A methionine at the end of a helix sits in the middle of this site on the target, a co-chaperone DjlA N-terminal domain-containing protein from Pseudomonadota. An acidic loop follows it, and a patch of hydrophobic side chains lies alongside. The binder is a 90-residue minibinder with three helices.

Target sequence: MLDRLKSMFSAGGTADSKHGPDELQLAAAALLVEAARMDDDYNDGERVLIGRLLRDRFELDNADTEALLVAADAATEDLVEVYGFARRVKDAFTPGERIRMIEMLWEVVCADGQIHDHEANLLRRVAGLIYVSDRESGDARKRVLERQDEAS

Starting binder sequence: SSSADAEEDRRIIAELRPIRDRLFNQLFDILQEMRRRFPDLDGALERAAAGAAGTDPEARSALFHVNRAKRLHRQLFAVVGRIRILKARQ

The two are predicted to dock like this:
Amino acid sequence: MLDRLKSMFSAGGTADSKHGPDELQLAAAALLVEAARMDDDYNDGERVLIGRLLRDRFELDNADTEALLVAADAATEDLVEVYGFARRVKDAFTPGERIRMIEMLWEVVCADGQIHDHEANLLRRVAGLIYVSDRESGDARKRVLERQDEAS
Amino acid sequence: SSSADAEEDRRIIAELRPIRDRLFNQLFDILQEMRRRFPDLDGALERAAAGAAGTDPEARSALFHVNRAKRLHRQLFAVVGRIRILKARQ
């Protein structure tokens, strides 16, 4: 699965292609989608929100964003691939980039203004998997909530 | 289809959520253990796929942990899926 997904992005994206997401973008997308799908409130609106966050963070166009989400959906069918993506995020992203990924998850979870205990535990466990501390995750949560208050 | 049916569905959802939480924590506990125990998990799994599980304790143990994690993952998503179905009936 992982090798096939790498080939799909490399071949479809080739070094010259403007439409292929790279392996790190896939890893981030797969972790976000997998984490959101573990929540029984995950829906199409949250998938659209994840797409917007990925597009903005990685400066993708709409076609590349959709290709990335489709690839992430396929990748989350295999737990070994999801675990492999978590390890690559830990190894290849800076601490700041990993914290931003957790902040993106907080944006998804906070979209309706309520955070349940299950969702907080979910984000704590995902953050641990990519070496984001409880303090760093809590600070990211606060930034998300402050942005929502300013937009109200 | 009735108010009693909707209340029963809400009661079942409330019973399923602790089960989801236990499966979720069990899954992440084993993922954390795998991270600790197998610094080269991909290599161990490649050796197991090549038939080394009978002769390589690390490959055998990696395969065992991955298979257990896969079972927990399937169970977790089965419970989450059932909760979603019941919620959609509301």
């Amino acid at each position: 699965m992982l090798d096939r997904l790498k080939s799909m992005f490399s071949a479809g994206g080739t070094a010259d292609s403007k439409h292929g997401p790279d392996e790190l973008q896939l890893a981030a997308a797969a972790l976000l989608v997998e984490a959101a799908r573990m929540d029984d409130d995950y829906n199409d609106g949250e998938r659209v929100l994840i797409g917007r966050l990925l597009r903005d963070r990685f400066e993708l166009d709409n076609a590349d964003t959709e290709a990335l989400l489709v690839a992430a959906d396929a990748a989350t069918e295999d737990l070994v691939e999801v675990y492999g993506f978590a390890r690559r995020v830990k190894d290849a992203f800076t601490p700041g980039e990993r914290i931003r990924m957790i902040e993106m998850l907080w944006e998804v979870v906070c979209a309706d203004g309520q955070i349940h205990d299950h969702e907080a535990n979910l984000l704590r466990r995902v953050a641990g998997l990519i070496y984001v501390s409880d303090r760093e995750s809590g600070d990211a949560r606060k930034r998300v909530l402050e942005r929502q208050d300013e937009a109200s | 289809s009735s108010s009693a049916d909707a209340e029963e569905d809400r009661r079942i959802i409330a019973e399923l959520r602790p089960i989801r939480d236990r499966l979720f924590n069990q899954l992440f506990d084993i993922l954390q253990e795998m991270r600790r125990r197998f610094p080269d998990l991909d290599g161990a799994l490649e050796r197991a796929a090549a038939g080394a599980a009978g002769t390589d304790p690390e490959a055998r143990s990696a395969l065992f942990h991955v298979n257990r994690a896969k079972r927990l993952h399937r169970q977790l998503f089965a419970v989450v899926g059932r909760i979603r179905i019941l919620k959609a009936r509301q």

All structures here are predicted, and every verdict on binding comes from scoring their interfaces rather than from measurement.

The methionine is the target's Met38, and at the start it is surrounded by the binder's Phe24 and Phe28 from helix 1 and Leu76, Phe77 and Val80 from helix 3. Each trial makes one or more substitutions in the template, meaning the best binder so far, and is judged against it.

The first trial, F28W, greatly reduces predicted binding. The binder's Phe28 rests against the target's Met38, Arg125 and Val126 and makes a backbone hydrogen bond to Arg125. Tryptophan keeps these neighbours and reaches target Leu129, but that hydrogen bond disappears, as does one from binder Lys87 to the backbone of target Asp40. The larger ring may disturb the way the binder sits.

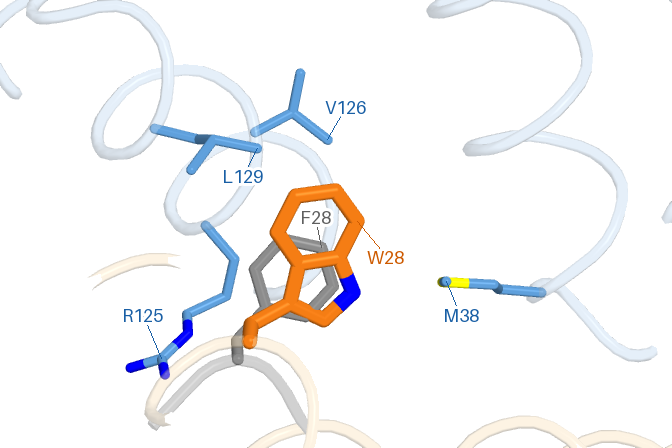
F28W beside target Met38, Arg125, Val126 and Leu129, with the old side chain in gray, the new one in orange and target residues in blue. The close-ups each come from a single predicted structure, whose polar contacts are dashed; the text goes by what most predictions agree on, which may be fewer bonds.

With H73R, in helix 3, predicted binding is improved. The histidine hydrogen-bonds to target Glu34 and lies against Leu79. Arginine keeps the Leu79 contact, forms a salt bridge with Glu34 and hydrogen-bonds to the target backbone at Thr76 and Glu77. Its reach and charge apparently outweigh the cost of approaching the target's positive Arg37. This variant becomes the template.

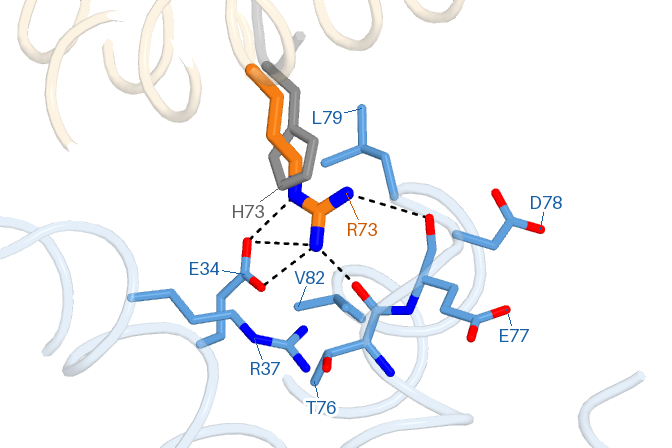
H73R among target Glu34, Arg37, Thr76, Glu77 and Leu79.

L31R, in helix 1, gives far lower predicted affinity. The binder's Leu31 nestles against target Tyr83 and Leu129, whereas the arginine variant cannot be placed reliably on the target. A likely cause is the cost of burying a charge between these largely nonpolar side chains.

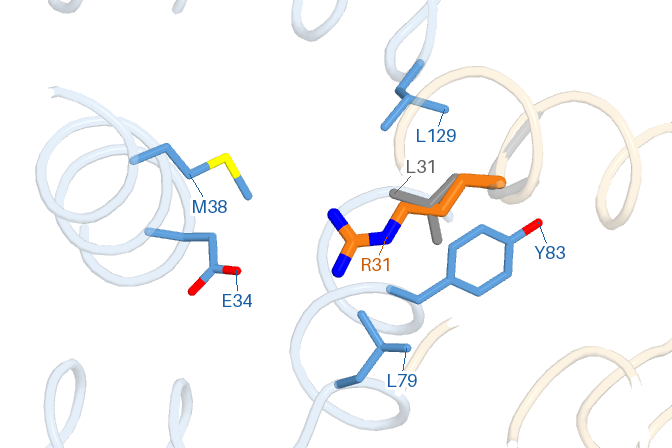
L31R, superimposed on the template's pose, near target Glu34, Met38, Leu79, Tyr83 and Leu129.

The pair F28Q and Q32Y underperforms badly in silico. In the current template, Phe28 covers target Met38, Arg125, Val126 and Leu129, a patch that glutamine only grazes. One helical turn along, binder position 32 trades a hydrogen bond to target Arg125 for packing against Tyr131. Binder Arg20 and Phe24 also lose packing, and a new salt bridge from binder Arg35 to target Asp91 does not rescue the design. This trial alone cannot apportion the damage.

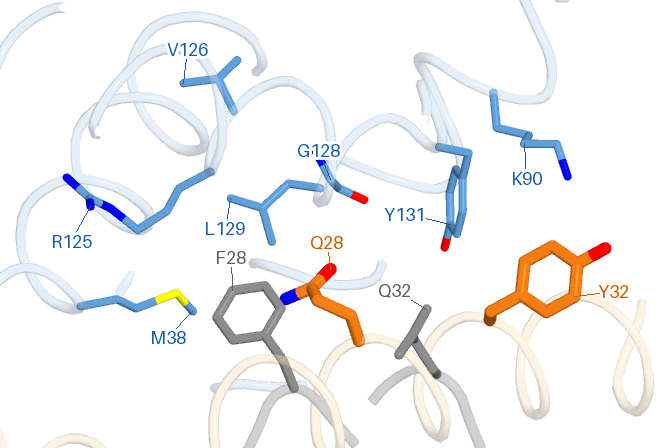
F28Q and Q32Y with target Met38, Arg125, Val126, Leu129 and Tyr131.

V66I, in helix 3, leaves predicted binding essentially unchanged. Valine just brushes the target's Leu79 and Val80, and the slightly larger isoleucine settles against both. The closer contact brings no evident benefit, so the template keeps valine.

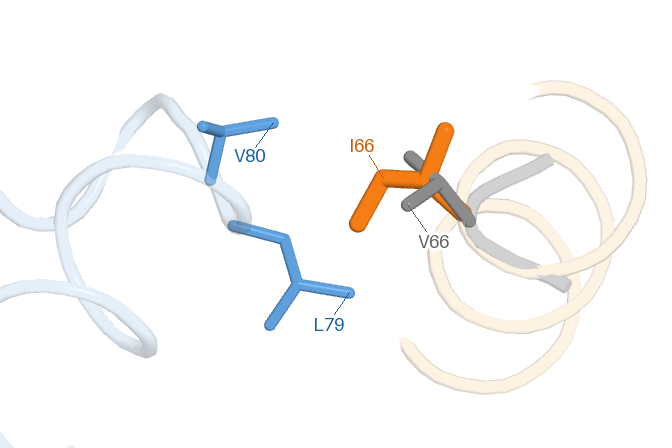
V66I next to target Leu79 and Val80.

When N25E and D42E are made together, predicted affinity stays about the same. The binder's Asn25, in helix 1, hydrogen-bonds to target Asn121 and Arg125; glutamate keeps the first bond and turns the second into a salt bridge. In helix 2, glutamate fails to hold the bridge that binder Asp42 makes to target Arg87. The gain and loss may cancel, or both may matter little. Neither substitution is kept.

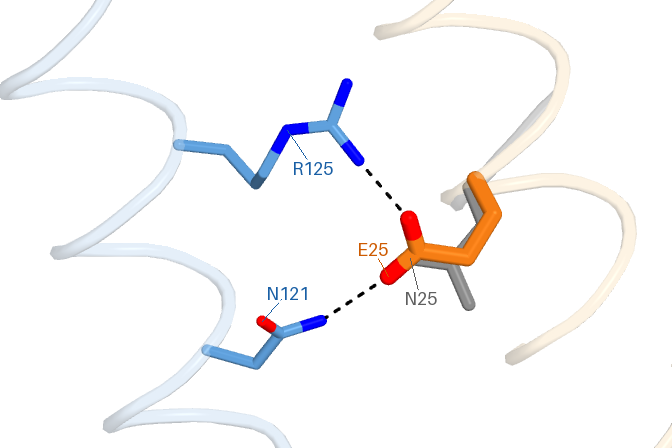
N25E facing target Asn121 and Arg125.

Combining L27R with M34D in helix 1 makes predicted binding much weaker. Binder Leu27 scarcely reaches target Met38, and arginine in its place finds a salt bridge with target Glu34. However, binder Met34 lies against target Tyr83, and the short, charged aspartate holds no lasting contact. Binder Leu31 also loses its contact with target Leu129. Lost nonpolar packing plausibly outweighs the new bridge, although either substitution could be responsible.

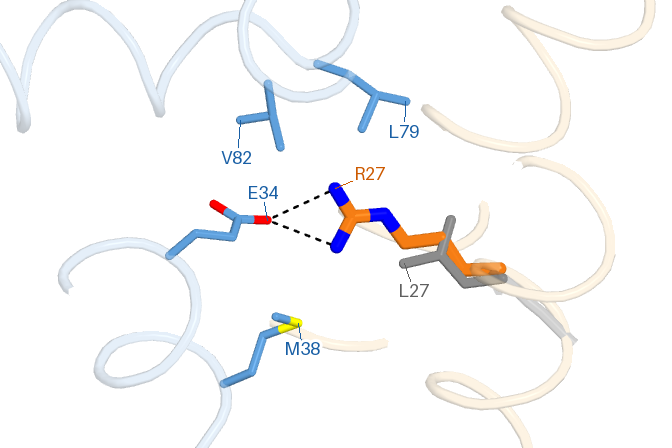
L27R with target Glu34, Met38, Leu79 and Val82.

A variant carrying A69L and V80W, both in helix 3, is far inferior by the score. In the template, Ala69 lightly touches target Leu79, and the binder's Val80 fits against target Met38 and Asp40. The variant has no dependable modelled arrangement. Both side chains grow, so crowding is a reasonable guess, particularly for a tryptophan where valine already meets the target.

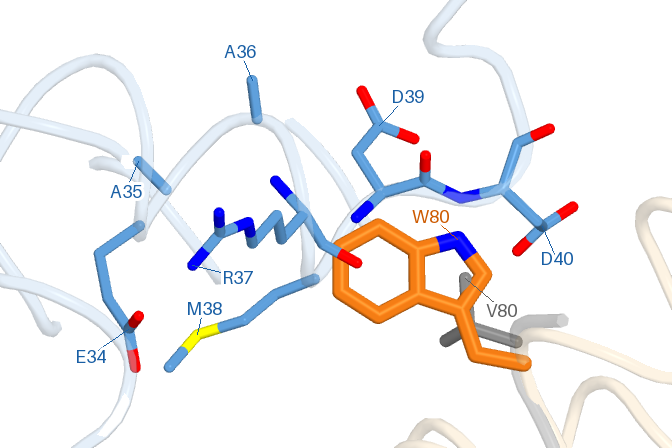
V80W, overlaid on the template's pose, beside the target stretch from Glu34 to Asp40.

F28Q on its own sharply lowers predicted affinity. Glutamine again only skims target Met38, Gly128 and Leu129. Binder Arg20 loses its packing with target His118, and binder Phe24 with target Asn121 and Leu122. This substitution is therefore enough to produce a large loss without Q32Y. Taken with the tryptophan result, it suggests that position 28 needs both hydrophobic character and a suitable size.

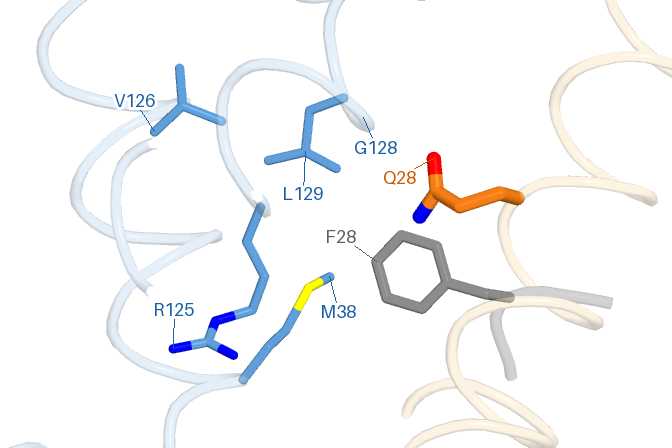
F28Q with target Met38, Arg125, Val126, Gly128 and Leu129.

Predicted binding is greatly reduced by L31F together with F77N. Phenylalanine at binder position 31 keeps leucine's contacts with target Tyr83 and Leu129 and adds Leu79. In helix 3, Phe77 leans on target Arg37 and Met38, while the small, polar asparagine has no stable partner. Uncovering the methionine is the more visible explanation, but a poor fit of the new ring cannot be excluded.

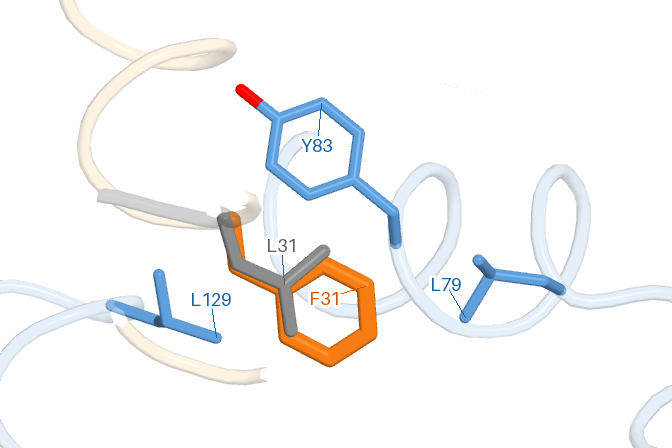
L31F against target Leu79, Tyr83 and Leu129.

The helix 1 pair F24L and Q32E outperforms the template in silico. Phe24 spreads across target Met38, Asn121, Leu122 and Arg125, whereas leucine touches only the hydrophobic Met38 and Leu122, and binder Phe28 now reaches Leu122 as well. Glutamate at binder position 32 converts a hydrogen bond with target Arg125 into a salt bridge. Neater packing, better charge pairing or both may explain the gain, which comes although binder Arg17 loses its bridge to target Asp40. Both substitutions enter the template.

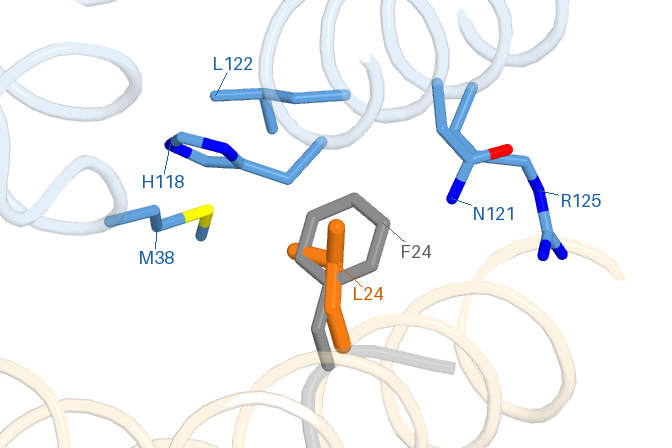
F24L among target Met38, His118, Asn121, Leu122 and Arg125.

R73K weakens predicted binding. Lysine preserves the salt bridge to target Glu34 and the hydrogen bond to the Thr76 backbone, and adds one to the backbone of target Val80. Yet it lacks arginine's packing against target Leu79, and binder Lys70 loses that contact too. Charge alone thus seems insufficient at position 73: arginine combines the packing seen with histidine and the salt bridge seen with lysine.

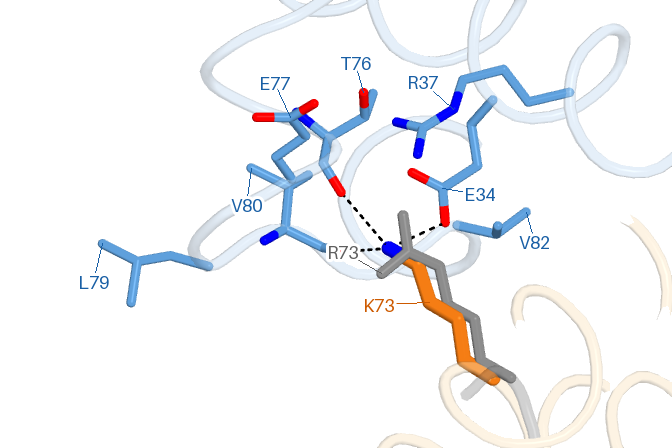
R73K with target Glu34, Arg37, Thr76, Leu79 and Val80.

With E32F and L41K, predicted affinity is far lower. The template's Glu32 pairs with target Arg125, and its Leu41, in helix 2, rests on target Tyr83. No trustworthy placement emerges for the variant, so its contacts cannot be read. It removes a charge that has a partner and puts another into a nonpolar contact, and either change could be costly.

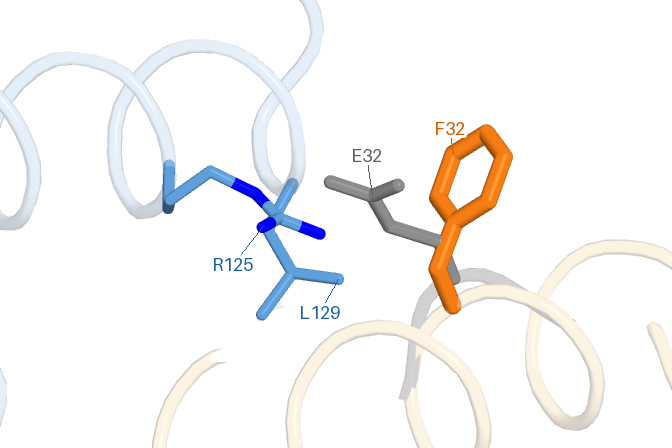
E32F, laid over the template's pose, near target Arg125 and Leu129.

R35Q with K70R yields stronger predicted binding. Near the end of helix 1, Gln35 keeps the backbone-mediated hydrogen bonds with target Tyr83 and Leu129, gives up contacts with Gly128 and Tyr131, and lies against target Lys90. A neutral side chain may suit that positive neighbour better than arginine does. In helix 3, Arg70 retains the contact with target Leu79 and gains a salt bridge to Asp78, while binder Val66 and Ala69 close onto target Val80 and Leu79, respectively. The trial does not separate the two substitutions, and both are carried forward.

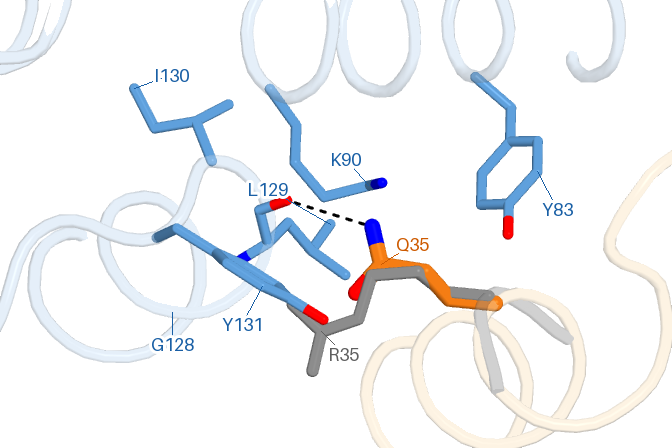
R35Q with target Tyr83, Lys90, Gly128, Leu129 and Tyr131.

R20Y, in helix 1, is about level with the template by the score. Tyrosine keeps arginine's packing against target His118 but replaces the salt bridge to Asp40 with a hydrogen bond to the Met38 backbone. Meanwhile, binder Arg17 switches from target Asp41 to His118. The region appears to tolerate alternative arrangements, and Arg20 stays.

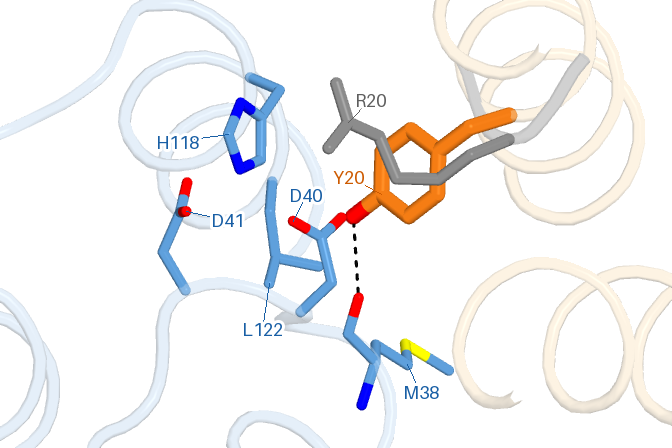
R20Y near target Met38, Asp40, Asp41, His118 and Leu122.

After S2N and R70K, predicted binding is effectively unchanged. Binder position 2 lies in a loop and makes no persistent target contact with either side chain. Lysine at position 70 keeps both the bridge to target Asp78 and the packing against Leu79. Either positive residue seems to serve, which points toward R35Q as the main source of the earlier gain. The template is retained.

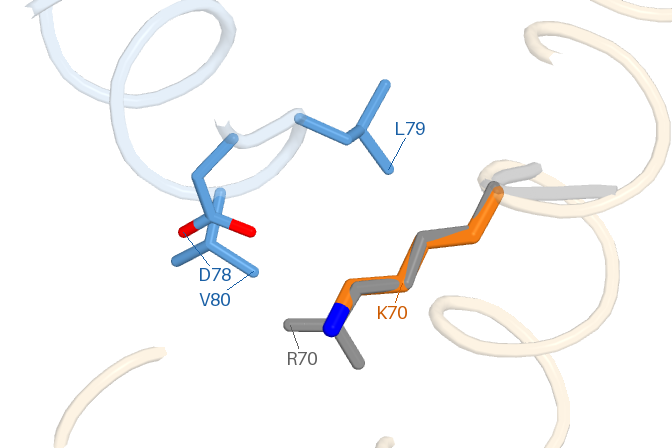
R70K beside target Asp78, Leu79 and Val80.

L31P paired with R84K is inferior by the score. Proline still touches target Tyr83 and Leu129, but nearby binder Gln35 loses its hydrogen bonds to both, as might be expected if proline distorts helix 1. In helix 3, Lys84 keeps arginine's contact with target Asp40 and its salt bridge to Glu46, but not its hydrogen bonds to the target backbone at Ala36 and Asp39. Either loss could account for the result.

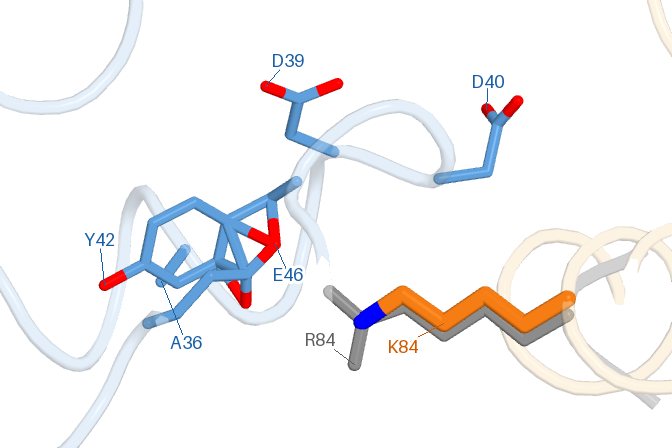
R84K with target Ala36, Asp39, Asp40, Tyr42 and Glu46.

R17K with R70K makes no appreciable difference to predicted affinity. In helix 1, Lys17 drops arginine's salt bridge to target Asp41, while binder Lys70 again holds target Asp78 and Leu79. The bridge from position 17 therefore appears dispensable. Neither substitution is adopted.

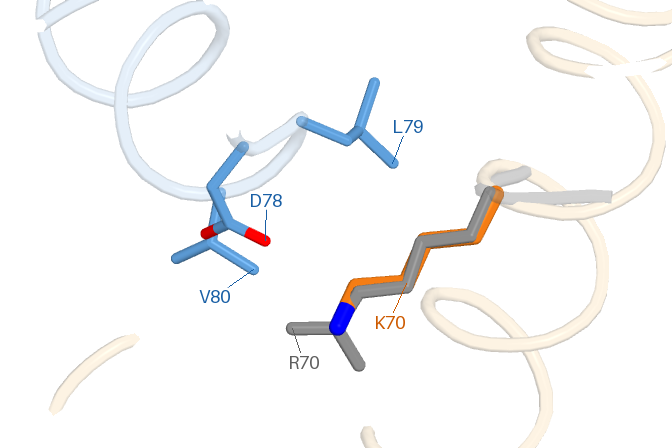
R70K and the target's Asp78, Leu79 and Val80.

The best design overall is the template carrying F24L, Q32E, R35Q, K70R and H73R. Its predicted binding is far stronger than that of the starting binder, and its interface is modelled with confidence.

Final binder sequence: SSSADAEEDRRIIAELRPIRDRLLNQLFDILEEMQRRFPDLDGALERAAAGAAGTDPEARSALFHVNRARRLRRQLFAVVGRIRILKARQ

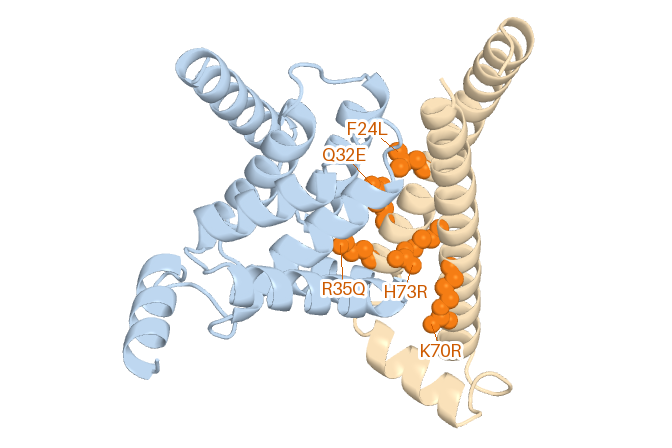
The whole final complex, with the target in pale blue, the binder in pale orange and the side chains that differ from the start as orange spheres.

Against this target, the predictions favor a closely fitted hydrophobic centre. The binder's Leu24, Phe28, Leu76, Phe77 and Val80 surround target Met38, with Phe28 extending over Leu122, Val126 and Leu129. Phenylalanine is strongly preferred there to tryptophan or glutamine. Binder Leu31, Met34 and Leu41 form a second nonpolar group around target Tyr83.

Around that centre, the favored designs match the target's charges. Binder Asp29 and Glu32 face target Arg125, either lysine or arginine at position 70 meets target Asp78, and binder Arg20, Arg84 and Lys87 line the acidic stretch from Asp39 to Glu46, although position 20 also accepts tyrosine. Arginine is the best residue tried at position 73, where it joins a salt bridge to target Glu34 with backbone hydrogen bonds and packing against Leu79. Neutral glutamine appears to suit position 35, beside target Lys90.

The predictions disfavor arginine at binder position 31. On the less certain evidence of paired substitutions, they also argue against charges at positions 34 and 41, a small polar residue at 77, an aromatic ring at 32, added bulk at 69 and 80, and proline within helix 1.